# Mutating an antibody Fv against a DUF4426 protein

An arginine on one strand of the target meets both chains of the starting antibody, pairing with a heavy-chain glutamate and lying against a light-chain phenylalanine. The target is a DUF4426 domain-containing protein from Betaproteobacteria. All structures and binding outcomes here are predictions about the interface, with no experiment behind them.

Target sequence: MPRLISRSLALLALFALATSAPAAGNLAPQTSSQSSVTVKVTPQSLAGAEWAFELVFDTHTQDLKDEPLNSAVLVVDGGAPSAATDWKGDAPGGHHRKGVLRFKAPPGSAANVELRLKRPAESAPRVFRWQLR

Starting Fv: VH: EVQLQESGAELMKPGASVKISCKATGYDYTDLSIEWIKQRPGHSLEWIGEIITFANIIYYNEKVKGKVTFTADASSNTAYMQLSSLTSEDSAVYYCARTYRGRVYWGQGTTLTVSS VL: DIELTQSPATLSVTPGDSVSLSCRASQSVGNLVHWYQQKSHESPRLLIKYASTLESGIPSRFSGSGSGTDFTLSINSVETEDFGVYFCQQSQDFPPTFGGGTKLDIK

Structure prediction before any mutation:
Amino acid sequence: MPRLISRSLALLALFALATSAPAAGNLAPQTSSQSSVTVKVTPQSLAGAEWAFELVFDTHTQDLKDEPLNSAVLVVDGGAPSAATDWKGDAPGGHHRKGVLRFKAPPGSAANVELRLKRPAESAPRVFRWQLR
Amino acid sequence: EVQLQESGAELMKPGASVKISCKATGYDYTDLSIEWIKQRPGHSLEWIGEIITFANIIYYNEKVKGKVTFTADASSNTAYMQLSSLTSEDSAVYYCARTYRGRVYWGQGTTLTVSS
Amino acid sequence: DIELTQSPATLSVTPGDSVSLSCRASQSVGNLVHWYQQKSHESPRLLIKYASTLESGIPSRFSGSGSGTDFTLSINSVETEDFGVYFCQQSQDFPPTFGGGTKLDIK
Repeated sequence: MPRLISRSLALLALFALATSAPAAGNLAPQTSSQSSVTVKVTPQSLAGAEWAFELVFDTHTQDLKDEPLNSAVLVVDGGAPSAATDWKGDAPGGHHRKGVLRFKAPPGSAANVELRLKRPAESAPRVFRWQLR
Repeated sequence: EVQLQESGAELMKPGASVKISCKATGYDYTDLSIEWIKQRPGHSLEWIGEIITFANIIYYNEKVKGKVTFTADASSNTAYMQLSSLTSEDSAVYYCARTYRGRVYWGQGTTLTVSS
Repeated sequence: DIELTQSPATLSVTPGDSVSLSCRASQSVGNLVHWYQQKSHESPRLLIKYASTLESGIPSRFSGSGSGTDFTLSINSVETEDFGVYFCQQSQDFPPTFGGGTKLDIK
């Protein structure tokens, strides 16, 4: 598993001085379509003590049995993976599932955020990335 | 300080199985995640996979499916890698590695020699 | 899998020389390339992360550059402790992969 390691906080200070509003793409939904299953992940809140991500699973052909609480990890700035703390969403099954996955916010500033989701029967995790600076 | 201590060198026969251990010590061991890396003599590093113990998640490189099994013992903060059906291609140094607070820590390596 | 090609395979230098080591990816990896040093009989050590960010505790004579497919590790004024093998690694896709290495030898 690759590790993402954070850039200098000095770059974050320069970014703040640029006065640009965060680009829509910095927290834009990220989508992964493979194996006839589309997963869309949208950060809901990346501030405060808890971070929240909305997950939407769609398929025409499969029965969606994912358990996101036990199959997702968060990696921030190439740090160690951390487990999800909560999942509130649709029960396993069906062709469309939606919910919110929560993580404890990492200490310090965050620049690079990576969510990994291991779907049943997929050998590689699906990876969703955002740059917050 | 995080330290990773691997089990000692192994001399094995073809067809046997071996289990290499990686014991992590440090202040915050409840979040143990361990990557395993293979290095054959004169070759580059090859990522084998990762075990994320606290989430019960394991990733394997597809090239090693069926060869390698990861386990862990939370009470001893130890990860294990078992290699089965050993061949000479399995002769290598095996490293465990862990990222903690943005730094990557490596075990000392376990030399496995498979001799016919 | 993403392949990383390092060149040269071996580089012989005198302490004090400045050198550049190349890593080329088979497809774009953005800035998700990291550089490791491995001395004889030792475990690898991380030097550079995200193509250009120096790891804490690594001497400032090391630097990295590049994005996309072409990456460079530079060492200004090589010291005797710098001899060993240098690997690049990509973290864009699973599985992560390493280059074949560049051996830095004393002339």

Residues are numbered sequentially along each chain, not by an antibody scheme. The arginine is target Arg116. The heavy chain also covers the target loop around Pro81, while the light chain reaches target Pro125, Val127 and Arg129. Each design adds one mutation to the template, meaning the best design so far.

## Heavy Asp31Glu

Heavy Asp31, in CDR-H1, has no stable contact with the target. Lengthening it to glutamate is predicted to be neutral. The antibody is modelled in a different pose, but the glutamate finds no lasting partner either. The starting design remains the template.

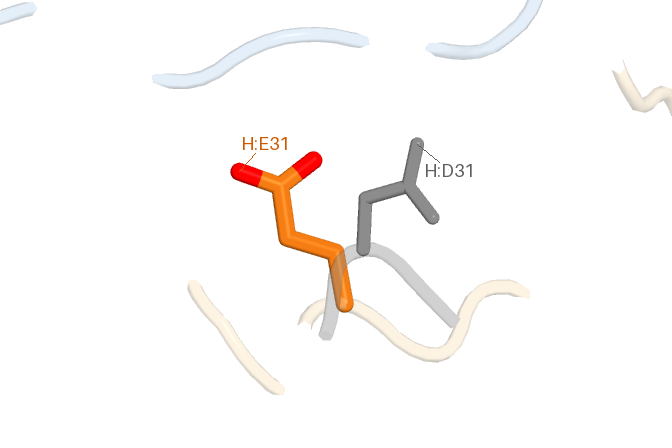
Heavy Asp31Glu, with the old side chain gray and the new one orange; target residues, blue in close-ups, are too distant to appear. Each close-up shows one of several predicted models, with close polar atoms joined by dashes; the text counts only contacts that most of the models share.

## Heavy Ser33Arg

Heavy Ser33, in CDR-H1, rests against target Pro81. Replacing it with arginine is predicted to diminish binding sharply. No reliable pose emerges, so the new contacts are unknown. A long, charged side chain probably fits poorly where a small one meets the proline ring, and the template keeps serine.

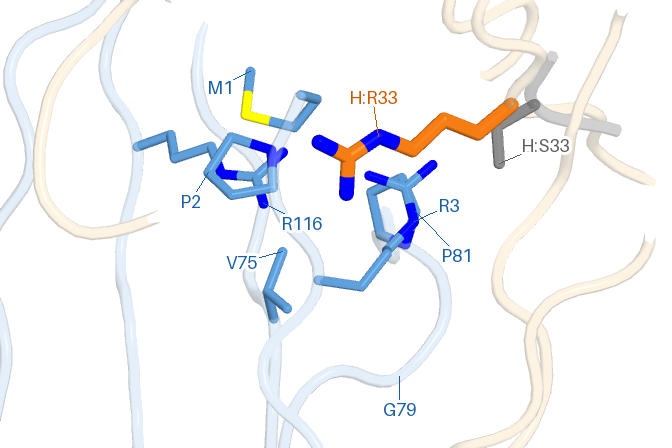
Heavy Ser33Arg, overlaid on the template's pose, with target residues including Arg3, Pro81 and Arg116.

## Light Phe94Tyr

Light Phe94, in CDR-L3, lies against target Arg116, Pro125 and Val127. With tyrosine here, predicted affinity falls. The new residue hydrogen-bonds to Arg116 and still touches Pro125, but loses Val127. The pose shifts, bringing heavy Phe54 onto target Val73 and breaking the backbone hydrogen bond from heavy Ile58 to target Lys118. Accommodating the hydroxyl seems to cost more than its bond returns, so phenylalanine stays.

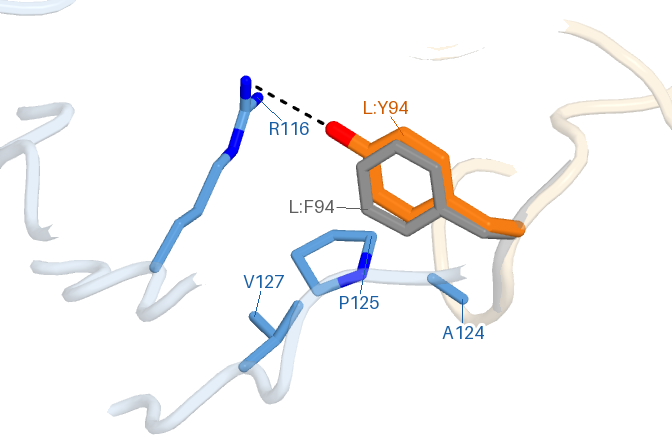
Light Phe94Tyr, with the template overlaid on the new pose, beside target Arg116, Ala124, Pro125 and Val127.

## Light Leu32Val

Light Leu32, in CDR-L1, only grazes target Arg129. The design with valine here is predicted to bind more tightly and becomes the template.

Although shorter, valine settles against Arg129 as the pose shifts. New hydrogen bonds link light Asn31 to target Asn112, light Lys49 to the backbone of target Asp77, and light Gln92 to Arg129. The smaller side chain may let the light chain seat more closely, so that its neighbours supply part of the gain.

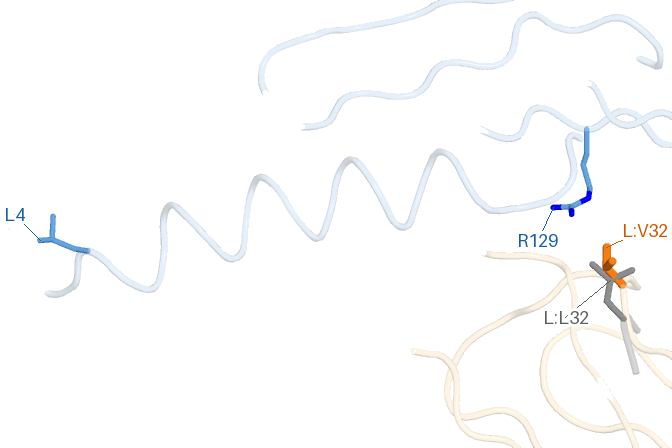
Light Leu32Val beside target Leu4 and Arg129.

## Heavy Ser33Asp

In the new template, heavy Ser33 still touches target Pro81. Aspartate at this position is predicted to be strongly deleterious and is dropped. The complex cannot be modelled with confidence. Since both charges fare badly, the likely problem is placing any charge, or extra bulk, against the nonpolar proline.

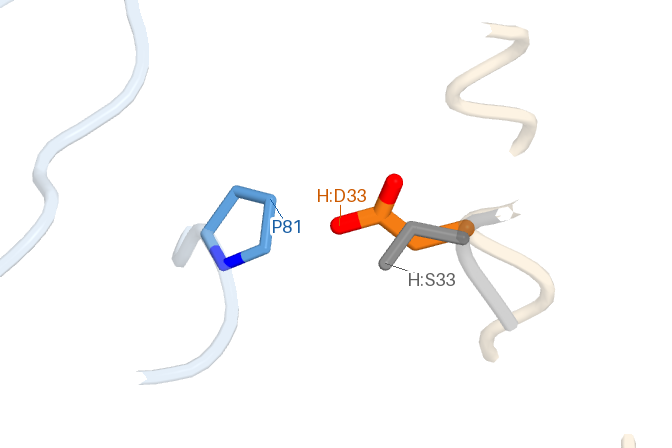
Heavy Ser33Asp, overlaid on the template's pose, next to target Pro81.

## Heavy Ile57Leu

Heavy Ile57, in CDR-H2, contacts target Ser71. Changing it to leucine leaves predicted affinity about level. Leucine keeps Ser71 and also reaches target Lys118, which suggests that an added contact need not improve an interface. The template is unchanged.

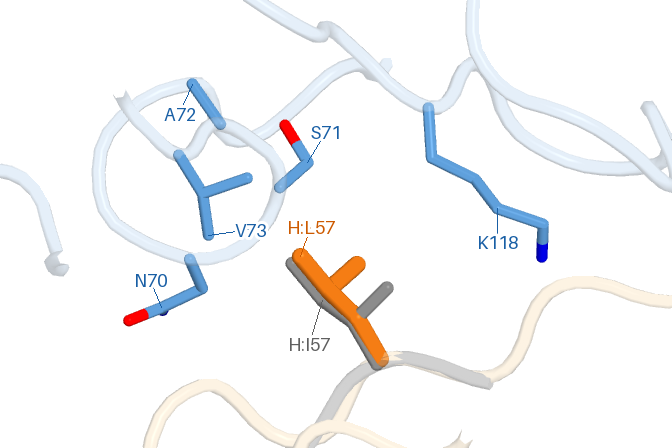
Heavy Ile57Leu with target Asn70, Ser71, Ala72, Val73 and Lys118.

## Light Phe94Trp

Tryptophan enlarges the ring that light Phe94 presents to target Arg116, Pro125 and Val127. The mutation is predicted to be neutral and is not retained. The indole keeps Arg116 and Pro125 while trading Val127 for target Ala124. Flat aromatic faces pack well against arginine and proline, and either ring apparently serves.

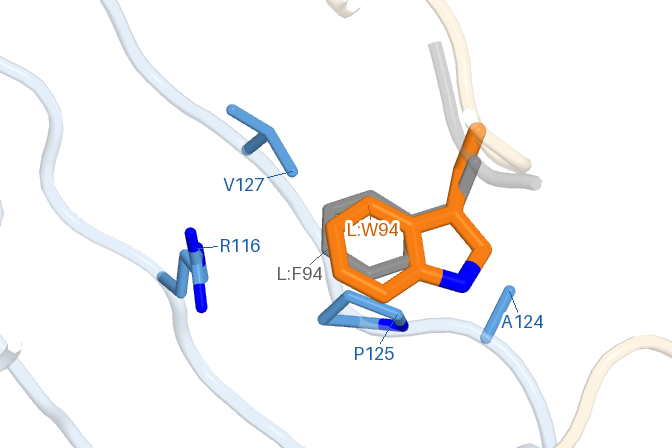
Light Phe94Trp with target Arg116, Ala124, Pro125 and Val127.

## Light Phe94Ile

Isoleucine keeps light position 94 hydrophobic but removes the ring that spans target Arg116, Pro125 and Val127. Predicted affinity falls steeply, and the mutation is discarded. There is no trustworthy pose to inspect, but hydrophobicity alone appears insufficient here.

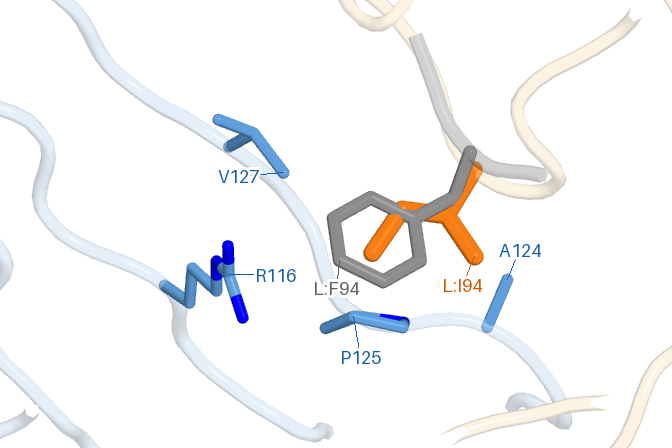
Light Phe94Ile near target Arg116, Ala124, Pro125 and Val127.

## Light Phe94Val

Valine offers a still smaller side chain to the same target patch covered by light Phe94. This design is predicted to bind far more weakly than the template, and again has no dependable pose. Short, branched side chains probably cannot cover the surface as a ring does. Phenylalanine stays.

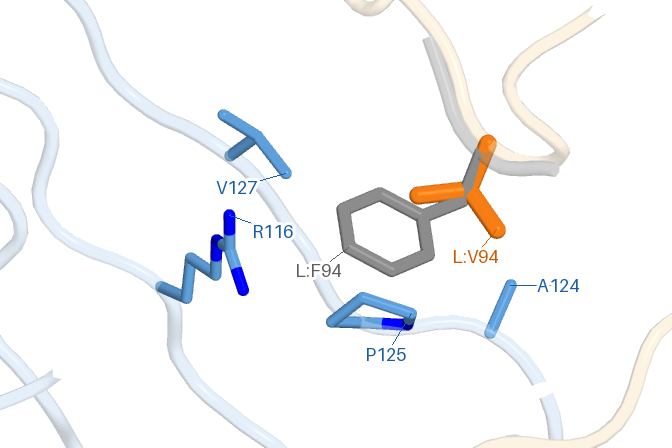
Light Phe94Val near target Arg116, Ala124, Pro125 and Val127.

## Heavy Tyr59Glu

Heavy Tyr59, in CDR-H2, lies against target Arg116, Lys118 and Pro125. Glutamate, which brings a negative charge toward the two basic residues, is predicted to diminish binding greatly and is rejected. No convincing complex is found. The ring's packing against proline and the long basic side chains likely matters more than a possible salt bridge.

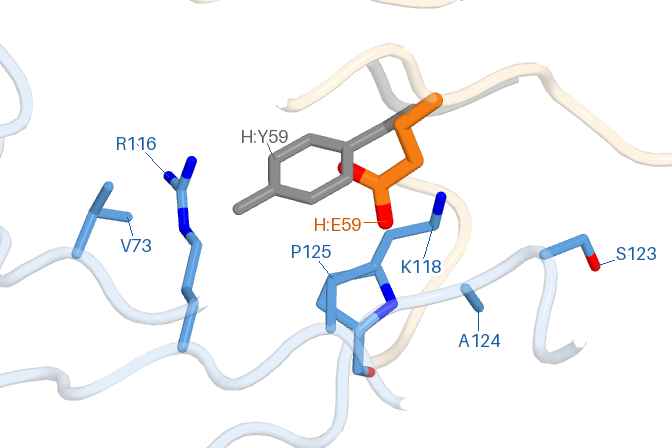
Heavy Tyr59Glu, overlaid on the template's pose, with target residues including Arg116, Lys118 and Pro125.

## Heavy Thr99Ile

Heavy Thr99, in CDR-H3, touches target Gly79 and Ala80. Isoleucine here is predicted to be deleterious, so threonine stays. The same target residues are touched, leaving the loss unexplained by contacts. One possibility is that a bulkier nonpolar group sits poorly against this loop's backbone.

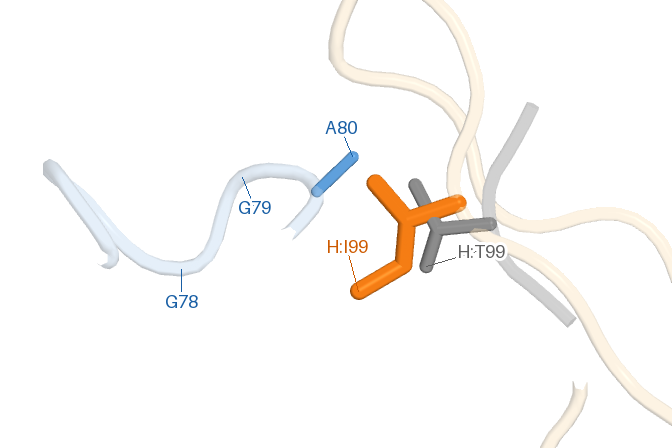
Heavy Thr99Ile beside target Gly78, Gly79 and Ala80.

## Heavy Ala55Lys

Heavy Ala55, in CDR-H2, makes only glancing contact with target Asn70 and Val73. Mutation to lysine is predicted to boost binding, and it joins light Val32 in the template.

The lysine lies along Asn70 and hydrogen-bonds to it, while neighbouring heavy Phe54 gains contact with Val73. A long side chain ending in a hydrogen-bond donor plausibly bridges a gap that alanine's methyl group cannot.

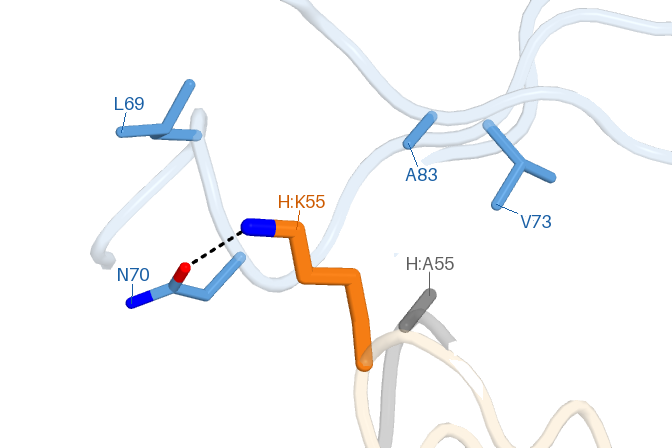
Heavy Ala55Lys with target Leu69, Asn70, Val73 and Ala83.

## Light Ser91Leu

Light Ser91, in CDR-L3, hydrogen-bonds to target Arg129 through its backbone. With leucine, predicted binding is essentially unchanged. The bond persists, presumably because it needs no particular side chain. The template keeps serine.

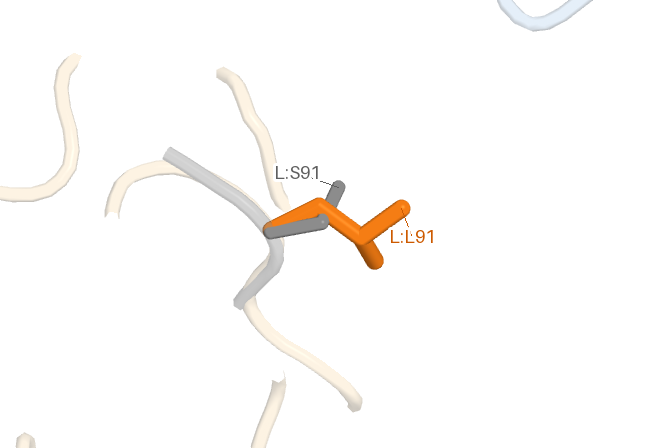
Light Ser91Leu, with no target residue near enough to draw.

## Heavy Asp31Glu on the current template

Heavy Asp31 still lacks a steady target partner in the template carrying light Val32 and heavy Lys55. Glutamate is again predicted to be neutral and is left out. It forms no stable contact, consistent with a position outside the interface.

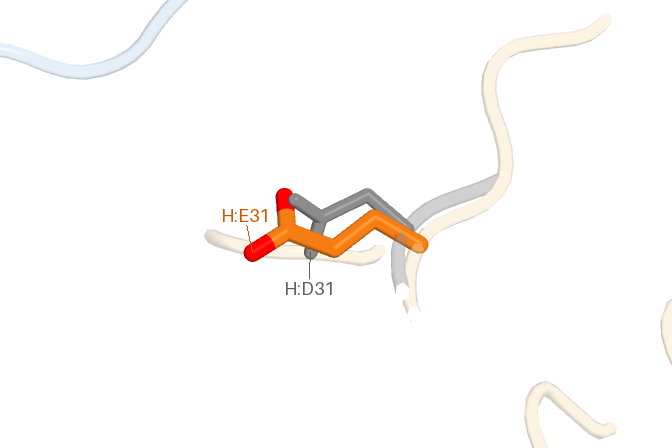
Heavy Asp31Glu, with no target residue close enough to show.

## Heavy Thr99Ala

Heavy Thr99 now touches target Gly79 alone. Trimming it to alanine has little effect on predicted affinity, and the template stands. Alanine keeps the Gly79 contact. Taken with the isoleucine design, this suggests that the hydroxyl is dispensable and that added bulk is the difficulty.

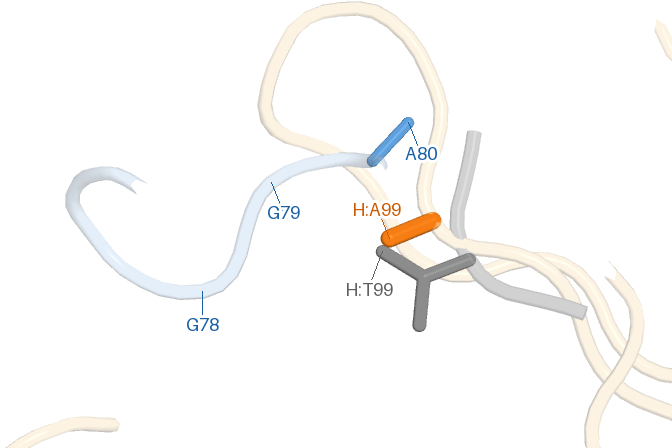
Heavy Thr99Ala beside target Gly78, Gly79 and Ala80.

## Light Val33Leu

Light Val33, in CDR-L1, makes no consistent target contact. The leucine design is predicted to bind about as tightly as the template and is not adopted. Leucine does not engage the target either, probably because this position points away from it.

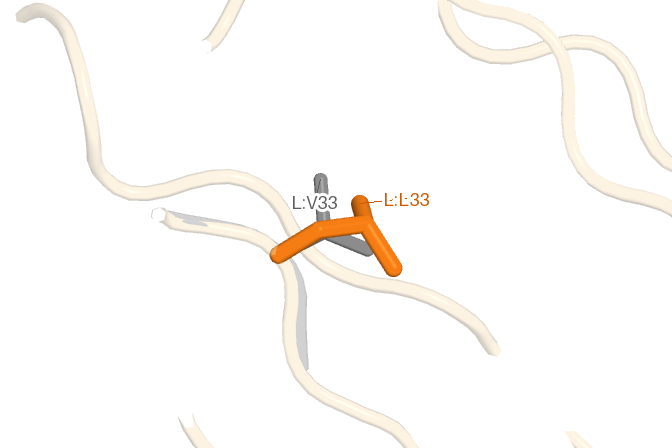
Light Val33Leu, with no target residue within drawing range.

## The resulting Fv

The best design combines light Leu32Val with heavy Ala55Lys. It is predicted to bind far more tightly than the starting antibody, and its interface is modelled with confidence.

Final Fv: VH: EVQLQESGAELMKPGASVKISCKATGYDYTDLSIEWIKQRPGHSLEWIGEIITFKNIIYYNEKVKGKVTFTADASSNTAYMQLSSLTSEDSAVYYCARTYRGRVYWGQGTTLTVSS VL: DIELTQSPATLSVTPGDSVSLSCRASQSVGNVVHWYQQKSHESPRLLIKYASTLESGIPSRFSGSGSGTDFTLSINSVETEDFGVYFCQQSQDFPPTFGGGTKLDIK

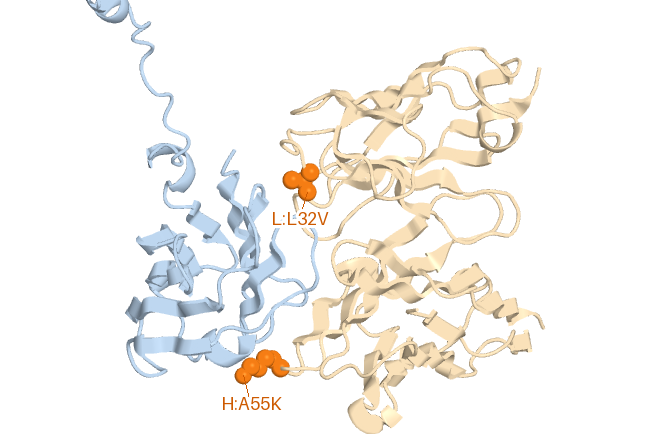
The whole final complex, with the target pale blue, the antibody pale orange, and the side chains of light Val32 and heavy Lys55 as orange spheres.

## What this target wants from a binder

The predictions favor aromatic rings over target Arg116 and Pro125, supplied by heavy Tyr59 and by phenylalanine or tryptophan at light 94, alongside the salt bridge from heavy Glu50 to Arg116. At target Pro81, they favor small, uncharged heavy Ser33, accompanied by hydrophobic heavy Ile52 and Phe54.

The predicted gains come where contact starts out marginal: a compact valine at light 32 meets target Arg129, and a long lysine at heavy 55 reaches target Asn70. The backbones of light 91 and 92 also hold Arg129. Light 91 and heavy 57 tolerate leucine, and heavy 99 tolerates alanine.

The predictions disfavor arginine or aspartate at heavy 33, glutamate at heavy 59, extra bulk at heavy 99, and tyrosine or, above all, a branched aliphatic residue at light 94. Although the site is rich in basic residues, the models favor keeping its existing packing over trading it for negative charge.